# Fitting an antibody to the helices of a fungal DRBM protein

How do you cover a greasy surface that has charges set into it? Hydrophobic side chains favor burial, while charged ones resist losing their water unless they find a partner. That is the problem at this mostly helical site on a DRBM domain-containing protein from Agaricomycetes, where tyrosines and aliphatic residues mingle with a glutamate and an arginine.

The target, possibly one domain of a longer protein: MSQPSGYKMELNNYLQIRFRSTASLSWVYERVGPDHALQWTAIAYINNIEYGRGTNSQKGAAAEIAAYQTLVALSTSTS

The starting antibody Fv: VH: EVQLVESGGGLVKPGGSLKLSCAASGFTFSSYSMSWVRQTPEKRLEWVAMIKQGGSEQYYPDSVKGRFTISRDNAKNTLYLQMSSLRSEDTAMYYCARQLKDFGFDYWGQGTLVTVSS VL: DIQMTQSPASQSASLGESVTITCLASQTVFFFLAWYQQKPGKSPQLLIYAYEIRDDGVPSRFSGSGSGTKFSFKISSLQAEDFVSYYCQQHLFSKATFGGGTKLEIK

A model of the two together, with the target as the first chain:
């Protein structure tokens, strides 16, 4: 279970405050593996560029991993 | 214009209880998470409680968990802080603050003073 | 818990100079960093949120930068009213923590 805010929620909040929209963010979910060990891969795109992905037996947890990676990628800069 | 007005502060002995209120106006109160933030005599700022828009989720730091309870009445546009088992280190100016989501507190009241002393 | 280390605790400067105040977070807070000004006898006022966005009405001489764990707050061309206290604050996951504050004093 995520933190009270969760990484996906924090990502949405950042995009909403910075750009007044989450329209740049899109999600793709893929089922992988055999039926008895099924995993979900969640992939987050910002303007159709992959920023993060996560894999987990739970779809929501996969999205949280992808959201964390997306926040890291957006907040990491050489400026 | 956004206004937050705290009340209910005062002098209380250690172990005592006190209930603070914050009257909100000038915005749609039920659309915002709200917090209590205190400032100690040493000028340190400490967040002490947060409540989500609907009132169903509350958060506290370990220093006050179990002793403080935040609540809200959206029909009355009022935020509350019930404090119990008060200690001398709870002495502070208590501010009501409106949250700008996860980006901080965009409006603060003028505060109400709580003094915990023998 | 995320600890915020703010430095310096106090700083002297002259009118017209620039100063920089820093905050270090014990772990990444991504963009979720705010800066406040507090005048004597008053409540804090938000200046910068989302590490670099000035709140409405905040003069352009106030700016924020950084990200992740290292954040800076700069005041360019100091005015007399700027010699007050400043605080950083992270607000990740609904649990806010503040830096220890910086008191800015006129030389």
């Amino acid at each position: 279970m995520s933190q009270p805010s969760g990484y996906k929620m924090e990502l949405n909040n950042y995009l909403q405050i910075r750009f007044r929209s989450t329209a740049s963010l899109s999600w793709v979910y893929e089922r992988v593996g055999p039926d008895h060990a099924l995993q979900w891969t969640a992939i987050a795109y910002i303007n159709n560029i992959e920023y993060g992905r996560g894999t987990n037996s739970q779809k929501g947890a996969a999205a949280e991993i992808a959201a964390y990676q997306t926040l890291v990628a957006l907040s990491t800069s050489t400026s | 214009e956004v206004q937050l007005v705290e009340s209910g502060g005062g002098l209380v002995k250690p172990g005592g209880s006190l209930k603070l209120s914050c009257a909100a106006s000038g915005f749609t109160f039920s659309s915002y998470s709200m917090s209590w933030v205190r400032q100690t005599p040493e000028k340190r700022l400490e967040w002490v409680a947060m409540i989500k828009q609907g009132g169903s989720e509350q958060y506290y730091p370990d220093s006050v968990k179990g002793r403080f309870t935040i609540s809200r009445d959206n029909a009355k546009n009022t935020l509350y802080l019930q404090m119990s088992s008060l200690r001398s280190e709870d002495t502070a100016m208590y501010y009501c603050a409106r949250q700008l989501k996860d980006f901080g507190f965009d409006y603060w009241g003028q505060g109400t003073l709580v003094t915990v002393s023998s | 818990d995320i600890q915020m280390t703010q430095s310096p605790a106090s700083q002297s400067a002259s009118l017209g100079e620039s100063v920089t105040i820093t905050c270090l977070a014990s772990q990444t807070v991504f963009f979720f960093l705010a800066w406040y000004q507090q005048k004597p006898g008053k409540s804090p006022q938000l200046l910068i949120y989302a590490y670099e966005i000035r709140d409405d009405g905040v003069p352009s001489r106030f700016s924020g930068s950084g990200s992740g764990t290292k954040f800076s707050f700069k005041i360019s061309s100091l005015q007399a009213e700027d010699f007050v206290s400043y605080y950083c604050q992270q607000h990740l996951f609904s649990k806010a923590t503040f830096g220890g504050g910086t008191k800015l004093e006129i030389k």

Structures and binding effects here are computed, not measured, and may be mistaken. Antibody residues carry VH or VL and are numbered sequentially along each chain; unlabelled residues belong to the target. Each step modifies the running best, initially the starting design, and is compared with it.

## Step 1: VL F31M

VL F31, in CDR-L1, rests against Y14, L74 and S75. Can methionine stand in for the ring?

Prediction: Binding is essentially unchanged, and the mutation is not kept. Methionine reaches the same residues, suggesting that a long hydrophobic side chain serves here without being aromatic.

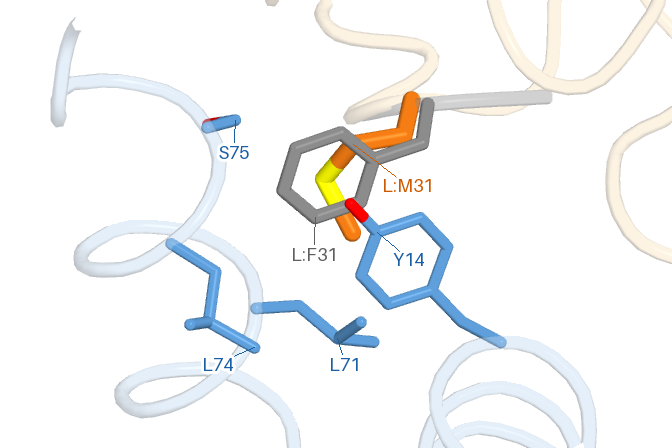
VL F31M beside Y14, L71, L74 and S75, with the old side chain gray, the new one orange and target residues blue. These views use one predicted model apiece and draw its polar contacts as dashes; the text goes by what most predictions agree on, which may be fewer bonds.

## Step 2: VL L92F

VL L92, in CDR-L3, lies against E10. What does a larger, aromatic side chain do?

Prediction: The mutation is predicted to weaken binding. Phenylalanine keeps E10 and reaches Y7, but VL F30 loses its own contact with Y7. The rings may compete, though that need not explain the decline.

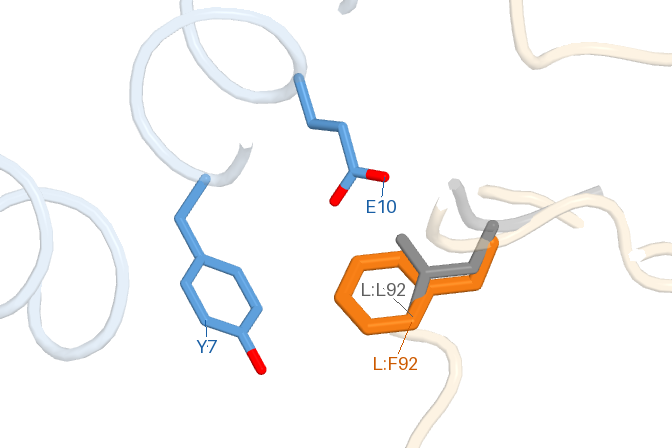
VL L92F with Y7 and E10.

## Step 3: VH Y59F / VL L92M

VH Y59, in CDR-H2, has no lasting target contact, while VL L92 meets E10. What if the first loses its hydroxyl and the second becomes methionine?

Prediction: Modelled binding weakens, and the antibody cannot be placed reliably. Either mutation could be responsible.

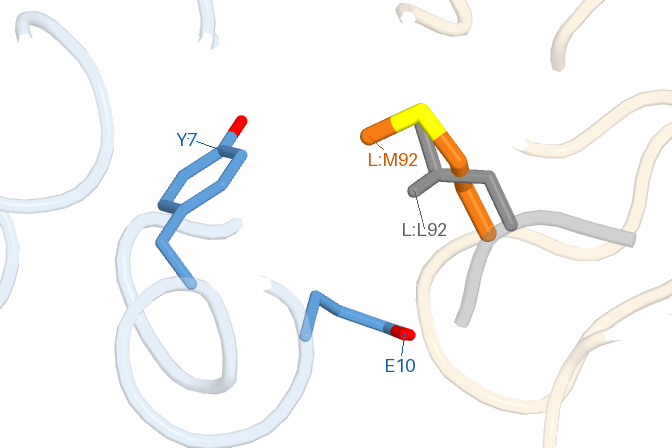
VL L92M with Y7 and E10.

## Step 4: VH Y59F / VL F32Y

VL F32, in CDR-L1, sits against E10 and Y14. How does adding a hydroxyl there combine with removing one from the noncontacting VH Y59?

Prediction: The pair is predicted to weaken binding greatly, leaving no dependable model of the complex. The added hydroxyl might crowd a snug space, but its effect cannot be separated from the VH mutation.

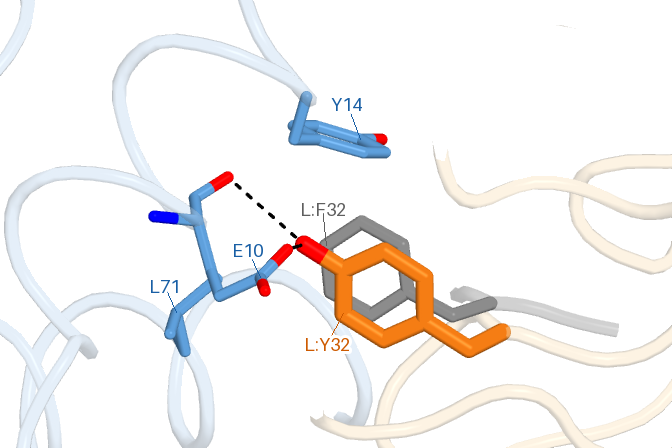
VL F32Y among E10, Y14 and L71.

## Step 5: VH Y59L

VH Y59 makes no sustained contact with the target. Does exchanging it for leucine matter?

Prediction: Leucine is predicted to strengthen binding, and VH Y59L enters the running best. It makes no sustained contact either, so the contacts leave this gain unexplained.

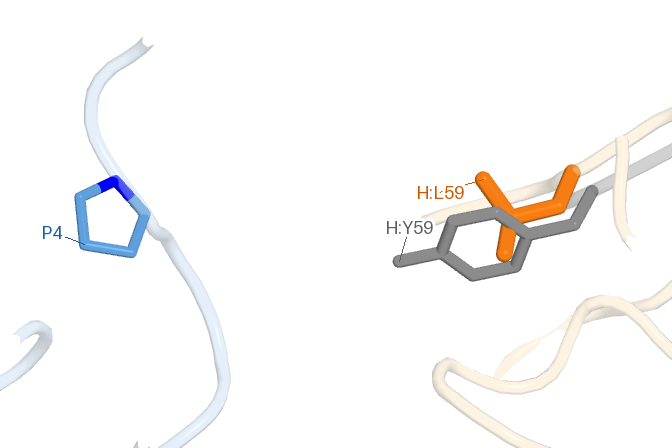
VH Y59L with P4.

## Step 6: VL Y51H

VL Y51, in CDR-L2, only grazes Y14. How does a smaller, more polar ring fare?

Prediction: Computed binding holds level, so tyrosine stays. Histidine also just brushes Y14, and probably neither ring contributes much.

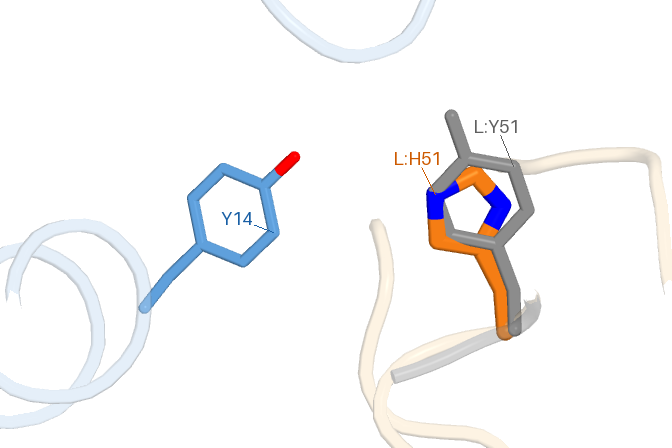
VL Y51H near Y14.

## Step 7: VL F30S

VL F30, in CDR-L1, nestles among Y7, Y68, L71 and V72. What happens with a small, polar serine?

Prediction: Expected binding weakens sharply, and the antibody's position becomes uncertain. Serine presumably cannot cover this hydrophobic patch, which marks the phenylalanine as a likely anchor.

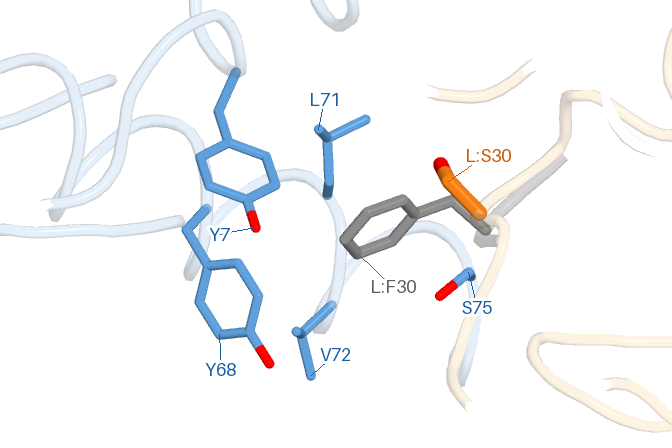
VL F30S laid onto the earlier design's pose, with Y7, Y68, L71, V72 and S75.

## Step 8: VL F32R

VL F32 contacts the acidic E10 and the aromatic Y14. How does a positive charge suit those neighbors?

Prediction: Arginine is predicted to weaken binding severely, with no trustworthy binding arrangement emerging. A salt bridge to E10 is conceivable, but the space probably suits a flat, nonpolar ring better than a long, charged chain.

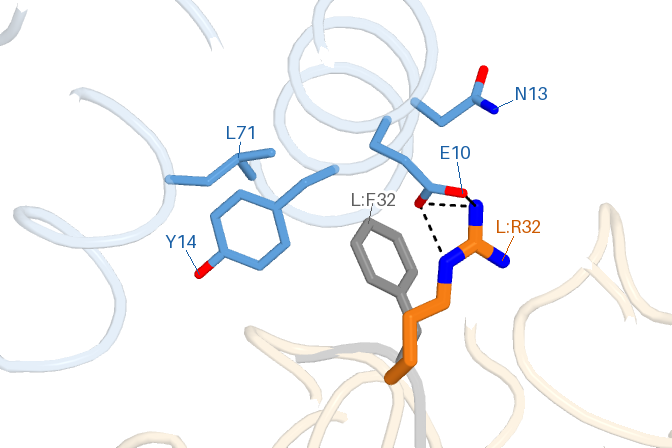
VL F32R among E10, N13, Y14 and L71.

## Step 9: VH F103Y / VL Y51F

VH F103, in CDR-H3, covers N13, Y14 and I17, while VL Y51 skims Y14. What follows when they swap residue types?

Prediction: The swap is predicted to weaken binding. VH Y103 retains only I17, VL F51 barely reaches R18, and VL Y49 loses I17. A hydroxyl at VH 103 may disturb the packing along this helix, although neither mutation is tested alone.

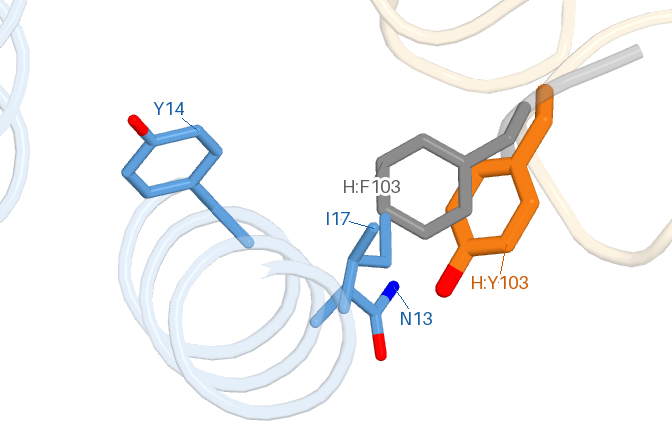
VH F103Y with N13, Y14 and I17.

## Step 10: VL Y49N

VL Y49 is a framework residue leaning on I17. What does asparagine do in its place?

Prediction: Computed binding weakens substantially. Asparagine has no stable target contact, and VH D102 loses both its packing against E10 and its hydrogen bond to N13. The tyrosine probably covers I17 and may also brace CDR-H3.

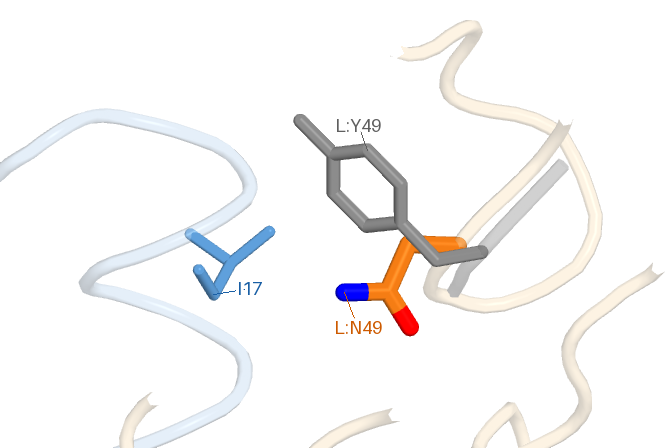
VL Y49N beside I17.

## Step 11: VL E52D / VL F93L

VL E52, in CDR-L2, forms a salt bridge with R18. VL F93, in CDR-L3, lies over G6, Y7 and E10, and its backbone hydrogen-bonds to E10. What if both get smaller?

Prediction: Together they are predicted to strengthen binding, and both join the running best. All those contacts survive, and the VL A50 backbone gains a hydrogen bond to R18. The shorter acid may draw R18 closer, but the credit belongs to the pair.

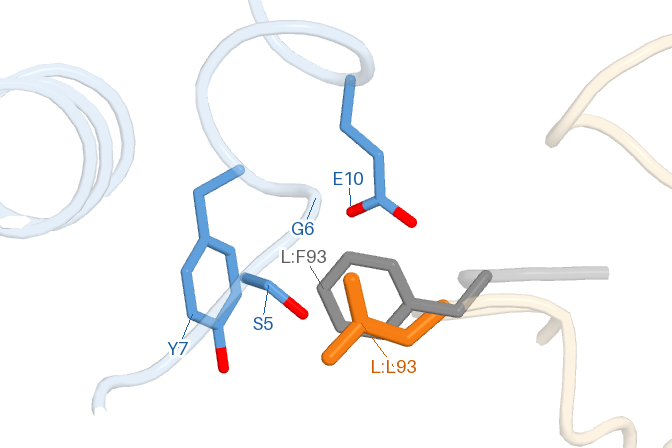
VL F93L with S5, G6, Y7 and E10.

## Step 12: VL Y51H

VL Y51 now brushes both Y14 and R18. How does histidine behave in this setting?

Prediction: Modelled binding hardly moves, and the running best stands. Histidine hydrogen-bonds to R18 while the bond from VL A50 disappears, so one may simply offset the other.

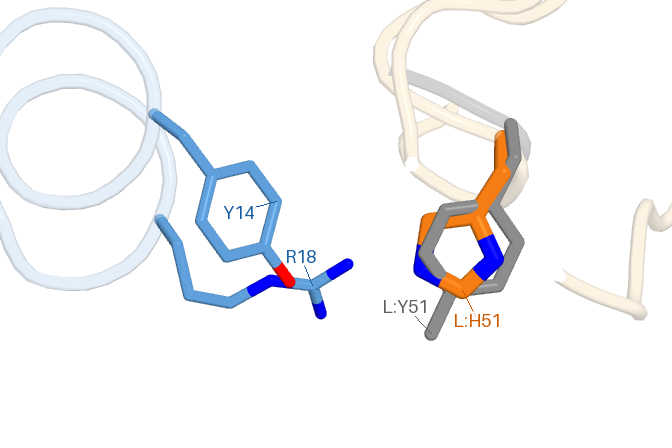
VL Y51H near Y14 and R18.

## Step 13: VL H91Q

VL H91, in CDR-L3, makes only glancing contact with E10. What does the more flexible glutamine bring?

Prediction: The mutation is predicted to strengthen binding and is carried forward. Glutamine still scarcely meets E10. Meanwhile VH D102 loses its hydrogen bond to N13, VL F32 leaves Y14, and VL L93 stops packing against E10. These contacts do not explain the improvement.

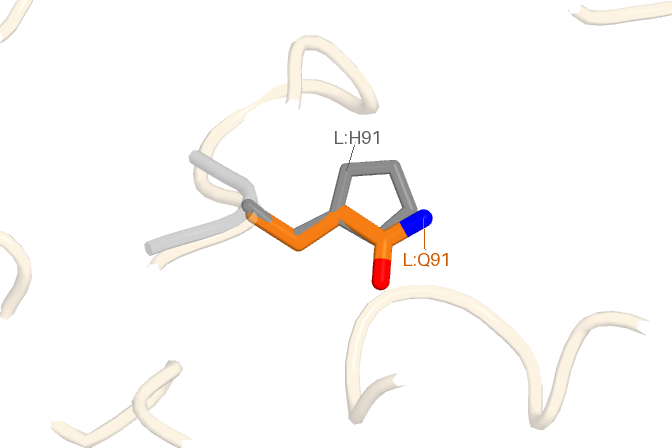
VL H91Q, with no target residue close enough to draw.

## Step 14: VL F32I / VL L93K

VL F32 rests on E10. VL L93 covers S5, G6 and Y7, with a backbone hydrogen bond to E10. How do isoleucine and lysine compare?

Prediction: Expected binding is much weaker. Isoleucine still meets E10. Lysine keeps Y7 and the backbone bond and hydrogen-bonds to the S5 backbone, but gives up G6, while VL L92 loses Y7. Poorer hydrophobic cover at either position could outweigh the added polar contact.

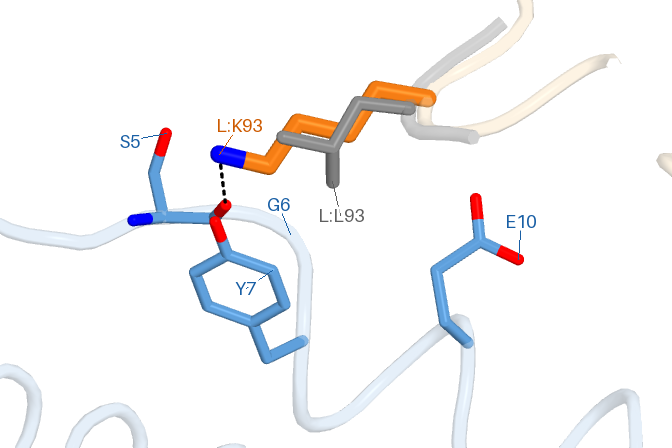
VL L93K with S5, G6, Y7 and E10.

## Step 15: VL Y51H / VL L92F

VL Y51 skims Y14 and R18, and VL L92 now lies against Y7. What do histidine and phenylalanine do together?

Prediction: Computed binding stays about the same, and neither is kept. Histidine remains peripheral. Phenylalanine meets Y7 and E10, while VL F30 loses Y7 and VL F31 loses L71. As in step 2, the ring seems to trade contacts with its neighbors, here without a clear cost.

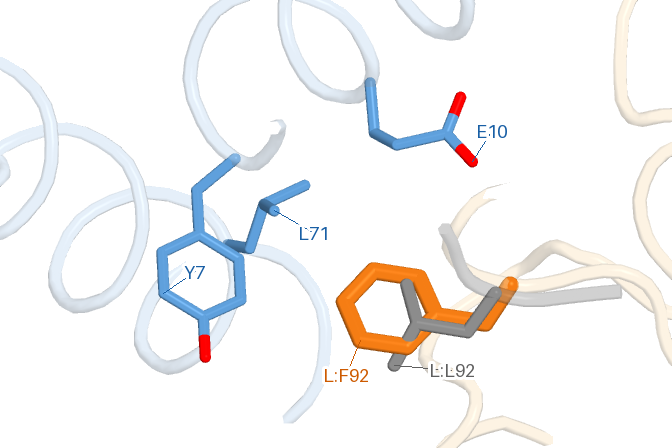
VL L92F with Y7, E10 and L71.

## Step 16: VH K101D

VH K101, in CDR-H3, just reaches N13. Does reversing its charge matter?

Prediction: The reversal is predicted to leave binding much as it was, so lysine stays. Aspartate is equally marginal to N13, suggesting that charge matters little at this edge.

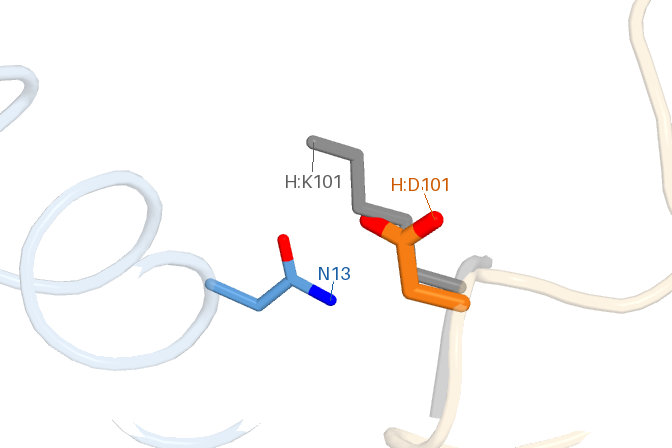
VH K101D near N13.

## Step 17: VL F31A

VL F31 now spans Y14, L71, L74 and S75. What happens when it becomes alanine?

Prediction: Alanine is predicted to weaken binding. It keeps only Y14, and the hydrogen bond from VL S67 to the S75 backbone disappears. Given methionine's showing in step 1, hydrophobic reach between the helices is probably what counts.

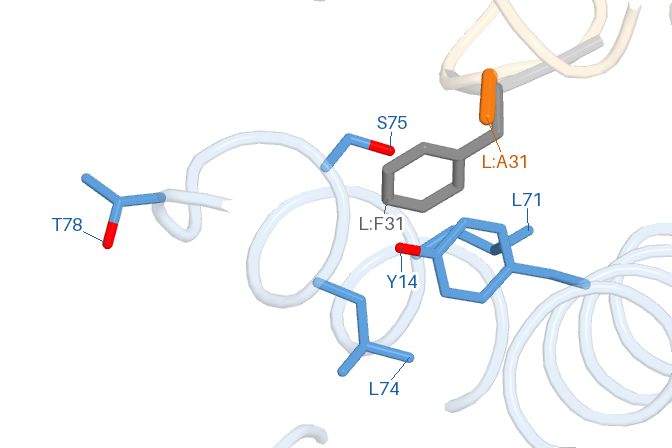
VL F31A with Y14, L71, L74, S75 and T78.

## Step 18: VH F103L / VL T28F

VH F103 lies across N13, Y14 and I17, while VL T28, in CDR-L1, grazes Y68 and S75. What if one gives up a ring and the other acquires one?

Prediction: Modelled binding weakens markedly, despite added contacts from VH K101 and VH D102. Leucine holds only I17, and VL F28 merely brushes S75. The reduced coverage at VH 103 echoes step 9 and is a plausible cause, though again it is not isolated.

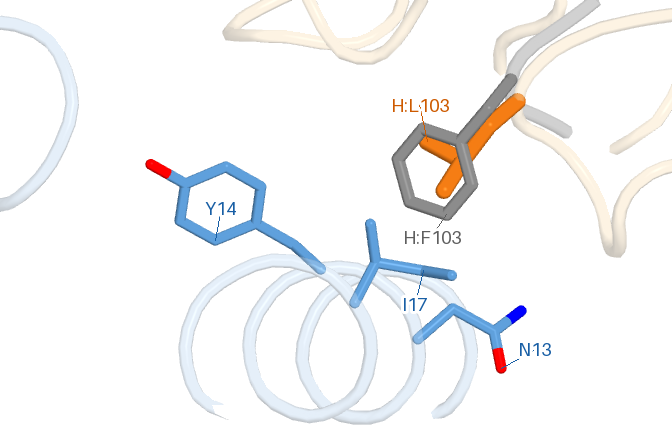
VH F103L with N13, Y14 and I17.

## What this target wants

The best design overall comes from step 13 and carries VH Y59L / VL E52D / VL H91Q / VL F93L. It has a confidently modelled interface and is predicted to bind much more strongly than the start.

Its sequence: VH: EVQLVESGGGLVKPGGSLKLSCAASGFTFSSYSMSWVRQTPEKRLEWVAMIKQGGSEQLYPDSVKGRFTISRDNAKNTLYLQMSSLRSEDTAMYYCARQLKDFGFDYWGQGTLVTVSS VL: DIQMTQSPASQSASLGESVTITCLASQTVFFFLAWYQQKPGKSPQLLIYAYDIRDDGVPSRFSGSGSGTKFSFKISSLQAEDFVSYYCQQQLLSKATFGGGTKLEIK

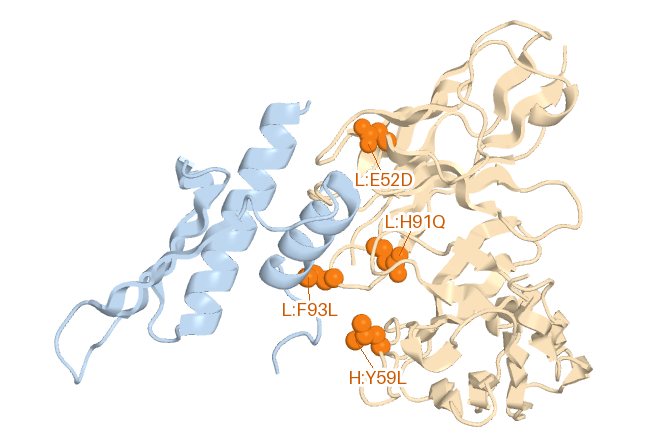
The final complex, with the target pale blue, the binder pale orange and side chains that differ from the start as orange spheres.

The predictions favor broad hydrophobic cover of the helices. That means phenylalanine at VL 30 for Y7, Y68, L71 and V72, phenylalanine or methionine at VL 31 between Y14 and L74, phenylalanine at VL 32 against E10, and tyrosine at VL 49 over I17. Phenylalanine also looks preferable at VH 103, though that evidence comes from paired mutations.

Around this core, they favor aspartate at VL 52 facing R18, together with leucine at VL 93 over S5, G6 and Y7. Leucine suffices at VL 92. VH L59 and VL Q91 help for reasons the contacts do not reveal, while VL 51 and VH 101 tolerate the alternatives tried singly.

The predictions argue against small or polar replacements for the core rings, and against putting arginine at VL 32 just because E10 is nearby.